Recognition of a fungal protein by a designed minibinder

The target is a beta-glucuronidase C-terminal domain-containing protein from Sordariomycetes, or possibly one domain of it.

Target sequence: MEFLKQDIDFAILQYQSWQPIDTDKTAKGTKAPYYGNIATASALGNLTAGSVSVASIPLSSDMEAAYAIYVEGHLKRLVAINMHGYNTTVDGAGVAPLENPEPRPHRAFSFLVGDDNSADVHAGVRRLMANGSDAITGITFDGWSYNYELDNGRPVKLSNVTTGESLESNKGVLSVLVPDSSAAILDI

Starting minibinder sequence: MKTRKELEEELERASKVLNATAKAAILKKMEARRKKLDVDEYAKEAQKRHDDAIDRYLEIRRQLAQ

Here is the predicted structure of the unmutated complex.
Amino acid sequence: MEFLKQDIDFAILQYQSWQPIDTDKTAKGTKAPYYGNIATASALGNLTAGSVSVASIPLSSDMEAAYAIYVEGHLKRLVAINMHGYNTTVDGAGVAPLENPEPRPHRAFSFLVGDDNSADVHAGVRRLMANGSDAITGITFDGWSYNYELDNGRPVKLSNVTTGESLESNKGVLSVLVPDSSAAILDI
Amino acid sequence: MKTRKELEEELERASKVLNATAKAAILKKMEARRKKLDVDEYAKEAQKRHDDAIDRYLEIRRQLAQ
Repeated sequence: MEFLKQDIDFAILQYQSWQPIDTDKTAKGTKAPYYGNIATASALGNLTAGSVSVASIPLSSDMEAAYAIYVEGHLKRLVAINMHGYNTTVDGAGVAPLENPEPRPHRAFSFLVGDDNSADVHAGVRRLMANGSDAITGITFDGWSYNYELDNGRPVKLSNVTTGESLESNKGVLSVLVPDSSAAILDI
Repeated sequence: MKTRKELEEELERASKVLNATAKAAILKKMEARRKKLDVDEYAKEAQKRHDDAIDRYLEIRRQLAQ
């Protein structure tokens, strides 16, 4: 199954998304859809390095999505998206912090990447993270921020975001916890 | 003898157990690291439950492949 038709003009979209435009509710913050584009580009990788195909992995919840990315027929990346809402601001408006926010739920995503006779599969983890689904700033991908206020939208590595996470399969199964309102890319 | 539909329903239930036990095992290991405990010993029971859930899931998949 090919996912590439959503990938037309990838370079152009990437440049447009990198230069945020003011909206009715935010002045100069980089928007959440821009980070979605960065995560999608990272999951797809270098399209000129070989044929890339994307398979949607069916899940039981409408608020969860998963994809497998194959390069030259080999599984190279898995994507887990947790679209369950988690708000940290009053009325979800993105402005006034809640005084006592609820603990953030996490969901497990499990992928069958072999069987009980397979060699262990190692994966690096890159995360799309924010304080919650109502965040309008402070969004990162793999610890990098493209917030306009930090460096005119140039990437800035935030030292307070954990990166370099890795996983190992168990009997052919890779499992990752993904906080509500976040996403993970597993690099195999 | 189970039907394909019955096996598919069992597979769905087994996948939910697999995910629940994966979450429990991961959280237990994270807790052990925070408390500077032996991760393997602290998460031993949760890991076994997850291992058993994987075995059950894979067994149902093998039956569906026949």

All structures and binding effects described here are computed predictions, not measurements.

The first mutant changes binder residues Glu12 to Ser, Asn19 to Thr and Ala22 to Asn. According to the prediction, it binds far worse than the starting design, which remains the incumbent, the best design so far. In the binder's first helix, Asn19 lies against target Ala108 and hydrogen-bonds to target Ser110, while Glu12 and Ala22 only graze the surface. Threonine may be too short to keep that bond, but the mutant cannot be placed reliably and any of the edits could be responsible.

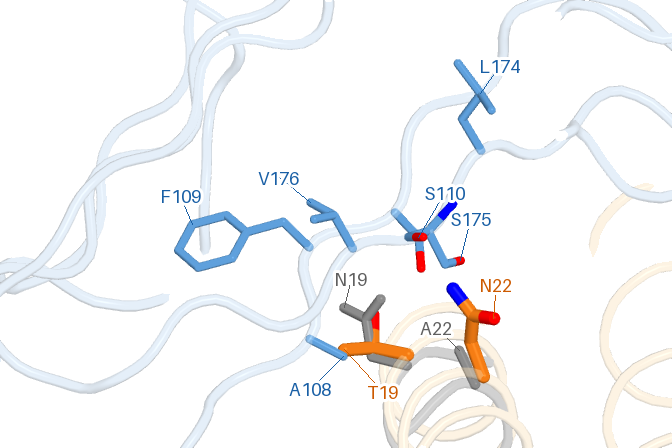
Ala22 to Asn and Asn19 to Thr, overlaid on the incumbent's pose near target Ala108, Ser110 and Ser175, with old side chains gray, new ones orange and target residues blue. In every panel, a dashed line is a polar contact in that particular model; a bond that most other predictions lack is treated as absent in the text.

With Asp51 to Thr, in the second helix, the modelled interface binds about as well as before, and the edit is not kept. Threonine preserves the hydrogen bond to target Asn170 and adds contact with target Lys171, so a negative charge seems unnecessary here. Gains and losses elsewhere in the binder appear to cancel.

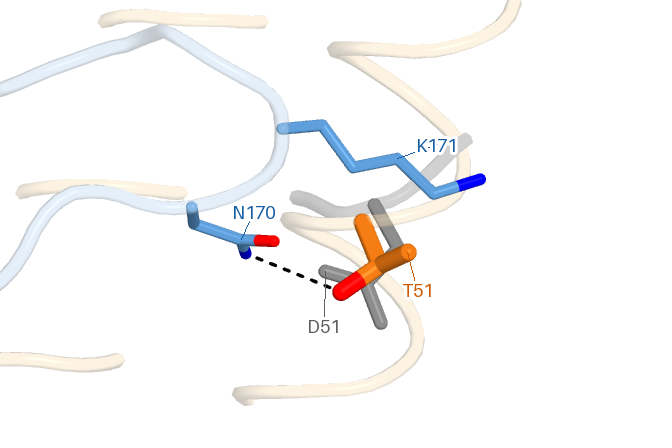
Asp51 to Thr beside target Asn170 and Lys171.

Once Ile26 to Gln and Ile54 to Leu are made, the predicted interaction is severely undermined. Ile26 rests on target Ser175 and Leu177, and Ile54 on target Asn170, Lys171 and Val173. One edit makes a nonpolar contact polar and the other moves a branch point. Either could spoil the fit, and no dependable binding arrangement emerges.

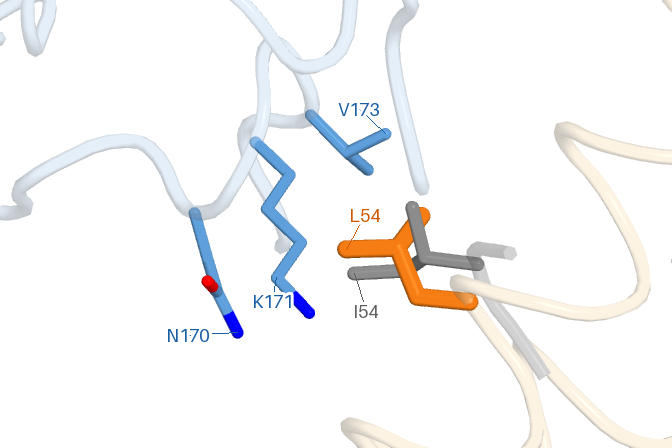
Ile54 to Leu near target Asn170, Lys171 and Val173.

The mutant with Asn19 to Arg, Leu27 to Ile and Ile54 to Phe is predicted to bind far worse than the incumbent. All these positions touch the target, Leu27 through target Leu177. Arginine and phenylalanine may crowd sites that suit smaller residues, although without a credible model of the complex the effects cannot be separated.

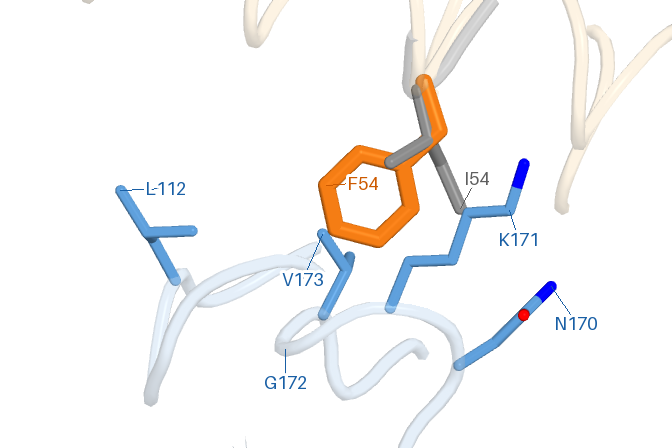
Ile54 to Phe, overlaid on the incumbent's pose near target Asn170, Lys171 and Val173.

For Ile26 to Tyr alone, the computed interface binds worse, and the binder's placement becomes uncertain. The strand carrying target Ser175 and Leu177 probably accommodates a compact aliphatic group more readily than a long aromatic one with a polar tip. Ile26 stays.

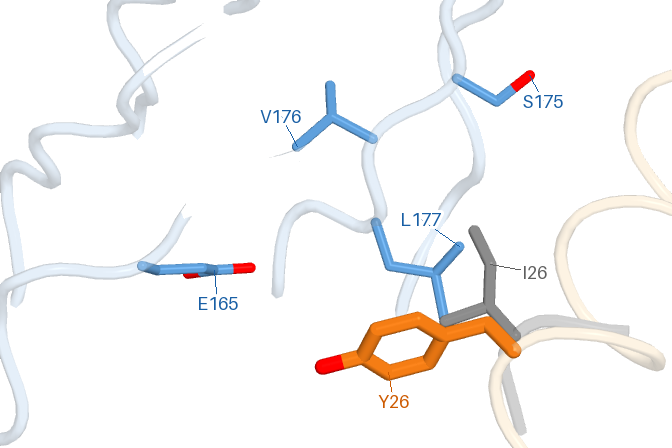
Ile26 to Tyr beside target Ser175, Val176 and Leu177.

When Glu12 to Val, Leu18 to Ile and Asp51 to Thr are combined, the predicted interaction is strengthened, and this mutant becomes the incumbent. Val12 has no lasting target contact, and Ile18, like the leucine, only brushes target Ser110 and Val173. Thr51 again bonds to target Asn170 and touches target Lys171, against which binder Asp55 now also rests. Since Thr51 alone made little difference, the gain presumably needs at least one of the other edits, but the contacts do not explain it.

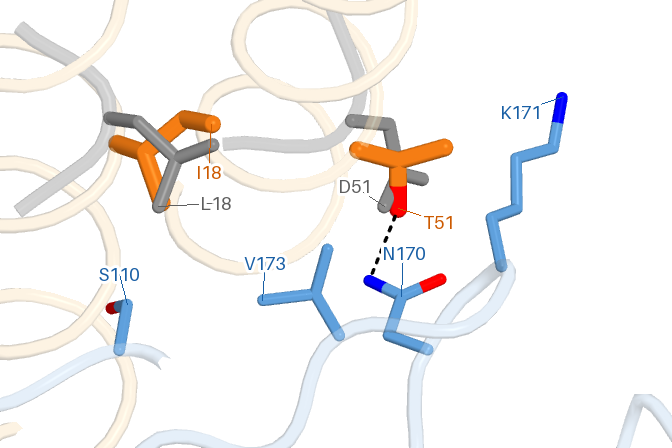
Asp51 to Thr and Leu18 to Ile with target Ser110, Asn170, Lys171 and Val173.

Ile18 to Phe with His50 to Asn gives a mutant computed to bind far worse than the new incumbent. Both original residues lie at the margin, His50 just reaching target Asn170 and Ser175. A phenyl ring at position 18 may be too bulky for the space available, though the mutant has no trustworthy placement to confirm this.

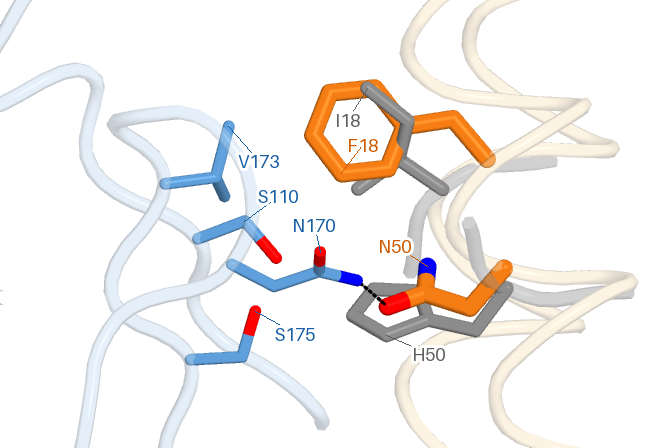
Ile18 to Phe and His50 to Asn near target Ser110, Asn170, Val173 and Ser175.

With Lys23 to Arg, Asp55 to Glu and Tyr57 to Asn, the modelled interface binds far worse and loses its defined geometry. Lys23 hydrogen-bonds to the backbone of target His106 and leans on target Leu177, Asp55 forms a salt bridge with target Lys171, and Tyr57 skims target Leu112. The edits at 23 and 55 conserve charge but lengthen the side chain, which may misalign those pairings. Removing the tyrosine ring could matter too.

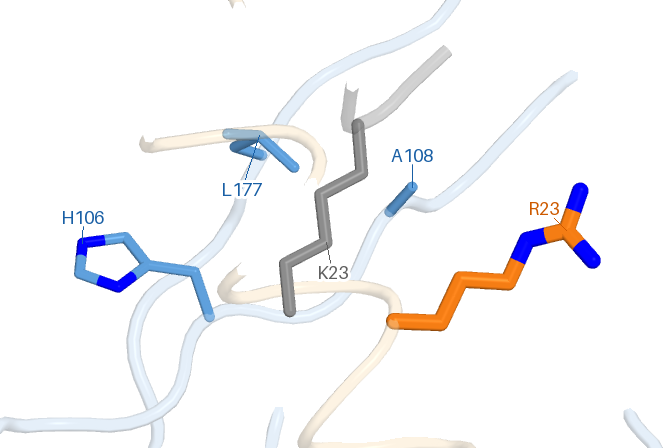
Lys23 to Arg, overlaid on the incumbent's pose near target His106, Ala108 and Leu177.

Once Met30 to Gln and His50 to Asn are made, the computed interaction is strengthened, and both are carried forward. Position 30 makes no persistent target contact in either form. Asn50 turns a glancing approach into a hydrogen bond with target Asn170, as suits a pair of amides, and binder Ile26 regains contact with target Ser175. That bond is a plausible source of the gain, although Gln30 may contribute. The result also points to Phe18 as the likelier problem in the earlier Asn50 mutant.

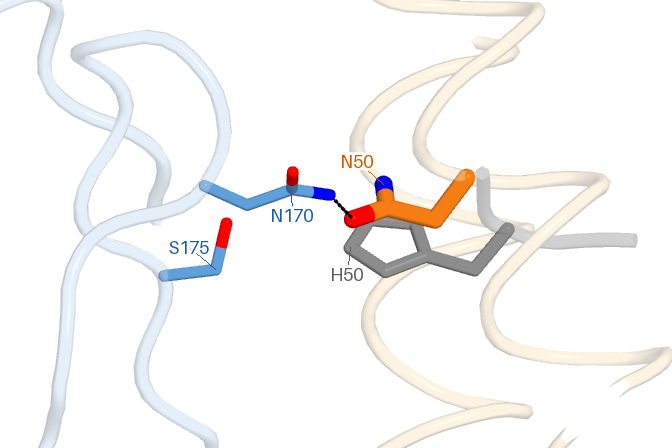
His50 to Asn beside target Asn170 and Ser175.

According to the prediction, the mutant with Leu27 to Met and Ile54 to Arg binds worse than the incumbent. Arg54 forms a salt bridge with target Asp116, bonds to the backbone of target Lys171 and still touches target Val173. However, the binder shifts, Met27 fails to hold the contact with target Leu177, and binder Asn50 and Thr51 lose their bonds to target Asn170, which binder Gln47 takes up instead. Attractive new contacts apparently do not repay the disruption of established ones.

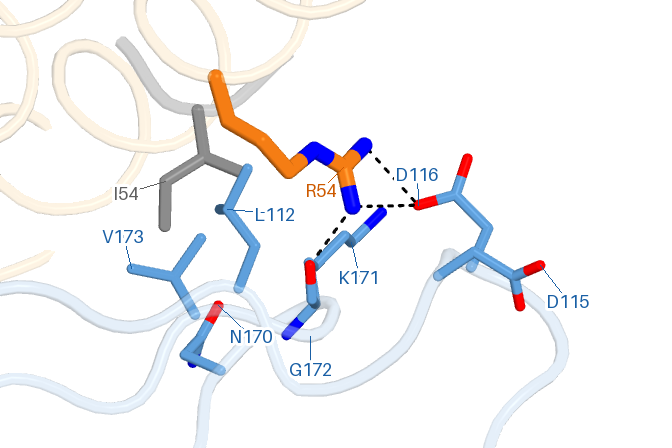
Ile54 to Arg among target Asp116, Asn170, Lys171 and Val173.

For Ile26 to Val, Gln47 to Leu and Asp55 to Ser, the predicted interface binds far worse, with no reliable docking geometry. Valine offers less surface to target Ser175, Val176 and Leu177, serine cannot form the salt bridge with target Lys171, and leucine puts a nonpolar group near target Asn170. The cost may be shared.

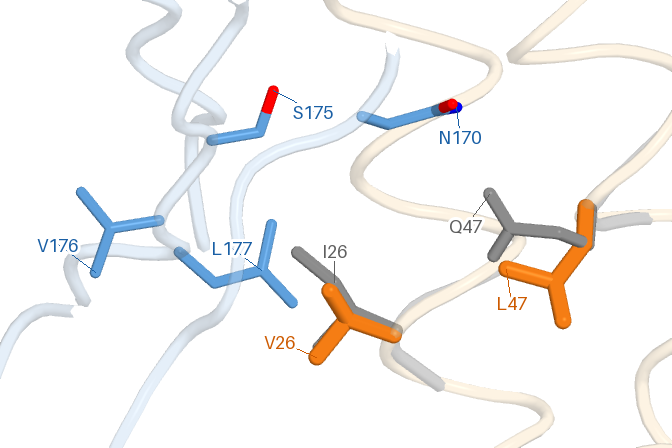
Ile26 to Val and Gln47 to Leu, overlaid on the incumbent's pose near target Asn170, Ser175 and Leu177.

After Asp55 to Tyr and Leu58 to Val, the modelled interaction is greatly weakened and the binder's position is unresolved. Leu58 only grazes target Leu112 and Lys171, so the lost charge pairing between Asp55 and target Lys171 is the more obvious suspect. Valine, a poor helix former, may add to the damage.

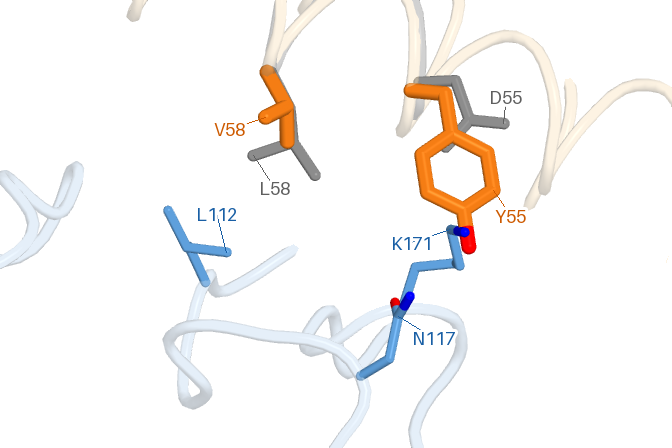
Asp55 to Tyr and Leu58 to Val, overlaid on the incumbent's pose near target Leu112 and Lys171.

The single mutant Arg61 to Gln is predicted to bind far worse than the incumbent and yields no convincing complex. Arg61, near the end of the second helix, makes only light contact with target Leu112, which does not account for so large an effect. Its charge or its reach may matter.

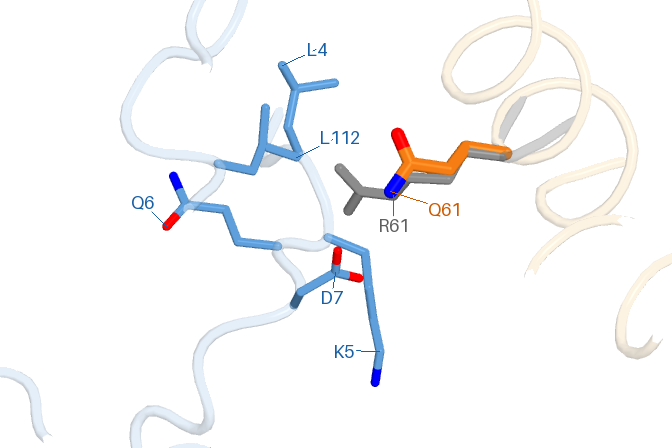
Arg61 to Gln, overlaid on the incumbent's pose near target Gln6, Asp7 and Leu112.

With Arg61 to Leu, the computed interface also binds far worse and cannot be modelled with confidence. Leucine might seem a natural partner for target Leu112, yet it substitutes no better than glutamine. Both are shorter than arginine and uncharged, so the two explanations remain open.

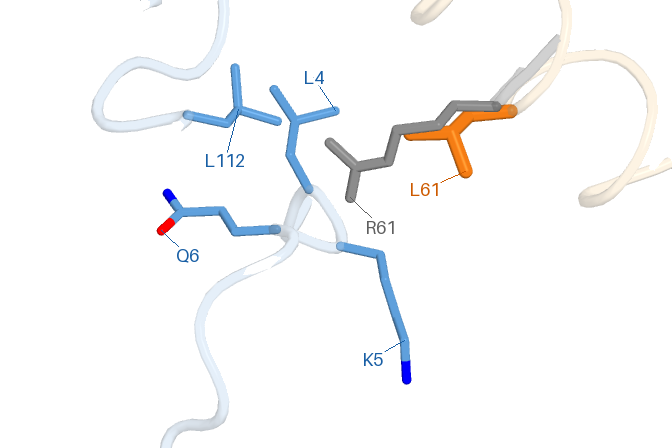
Arg61 to Leu, overlaid on the incumbent's pose near target Leu4, Gln6 and Leu112.

Once Asn19 to Arg, Gln47 to Glu and Arg61 to Pro are made, the predicted interaction is severely undermined, leaving no settled placement. Asn19 by now bonds to both the side chain and backbone of target Ser110, a geometry arginine is unlikely to reproduce. Gln47 is peripheral, while proline removes the sensitive Arg61 and probably distorts the helix.

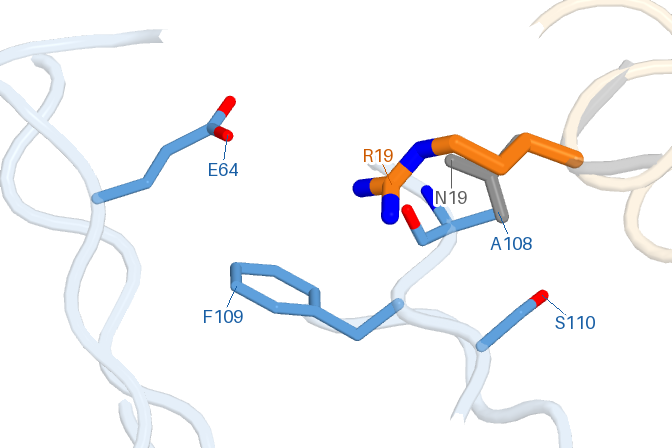
Asn19 to Arg, overlaid on the incumbent's pose near target Ala108, Phe109 and Ser110.

According to the prediction, the Leu58 to His mutant binds better, and it becomes the incumbent. Where leucine made only slight contact, histidine lies against target Asp115 and Asp116 and hydrogen-bonds to the backbone of target Lys171. Binder Tyr57 also settles onto target Leu112, and binder Arg62 gains a salt bridge with target Asp116. A polar ring seems better suited than a hydrocarbon to this acidic loop.

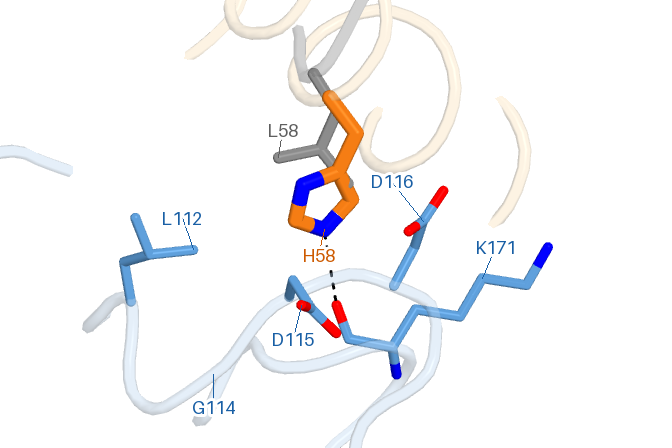
Leu58 to His among target Leu112, Asp115, Asp116 and Lys171.

For Asp55 to Gln with Arg61 to Tyr, the modelled interface binds far worse and has no dependable structure. Glutamine lacks the charge that pairs Asp55 with target Lys171, and tyrosine replaces an arginine that now sits against target Leu112. The earlier single mutants suggest that losing Arg61 could be enough.

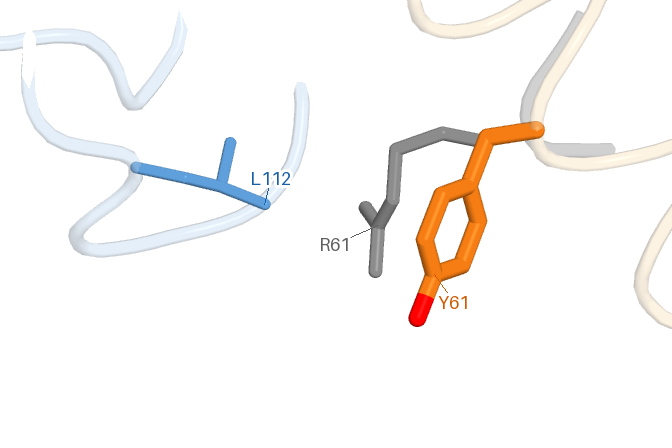
Arg61 to Tyr, overlaid on the incumbent's pose beside target Leu112.

When Lys23 to Arg, Leu27 to Ala and Arg61 to Ala are combined, the computed interaction is greatly weakened, and again the binder cannot be placed securely. The alanines remove most of the side chains that meet target Leu177 and Leu112, and arginine may not match lysine's bond to the backbone of target His106. No one edit can be singled out.

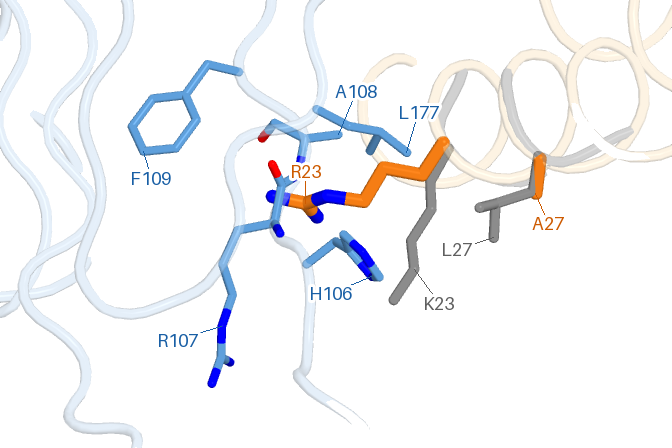
Lys23 to Arg and Leu27 to Ala, overlaid on the incumbent's pose near target His106, Ala108 and Leu177.

The best design overall is therefore the Leu58 to His mutant, which also carries Val12, Ile18, Gln30, Asn50 and Thr51. It is predicted to bind far better than the starting design, and its interface is modelled with confidence.

Final minibinder sequence: MKTRKELEEELVRASKVINATAKAAILKKQEARRKKLDVDEYAKEAQKRNTDAIDRYHEIRRQLAQ

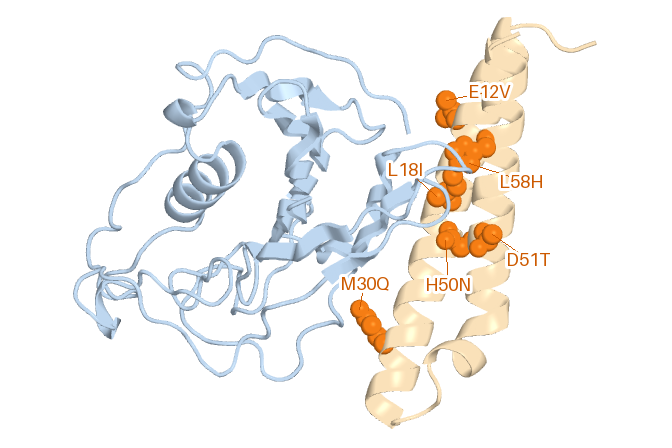
The final complex, with the target pale blue, the binder pale orange and side chains that differ from the start as orange spheres.

Against the target's strands, the predictions favor aliphatic residues of the existing size and shape: binder Ile26 and Leu27 at target Leu177, and Ile54 at target Val173. Beside them they favor well-placed hydrogen-bonding groups, with binder Asn19 at target Ser110 and Lys23 at the backbone of target His106. Target Leu112 is met by binder Tyr57 and Arg61, and no tested replacement for that arginine is tolerated.

Against the loops, the predictions favor polar and charged partners: binder Asn50 and Thr51 for target Asn170, Asp55 for target Lys171, His58 beside target Asp115 and Asp116, and Arg62 paired with the latter. They disfavor aromatic bulk at binder positions 18, 26 and 54, changes of length or charge at 19, 23 and 55, and new salt bridges that come with a displaced binder. Of these warnings, only the one for position 26 rests on an isolated edit.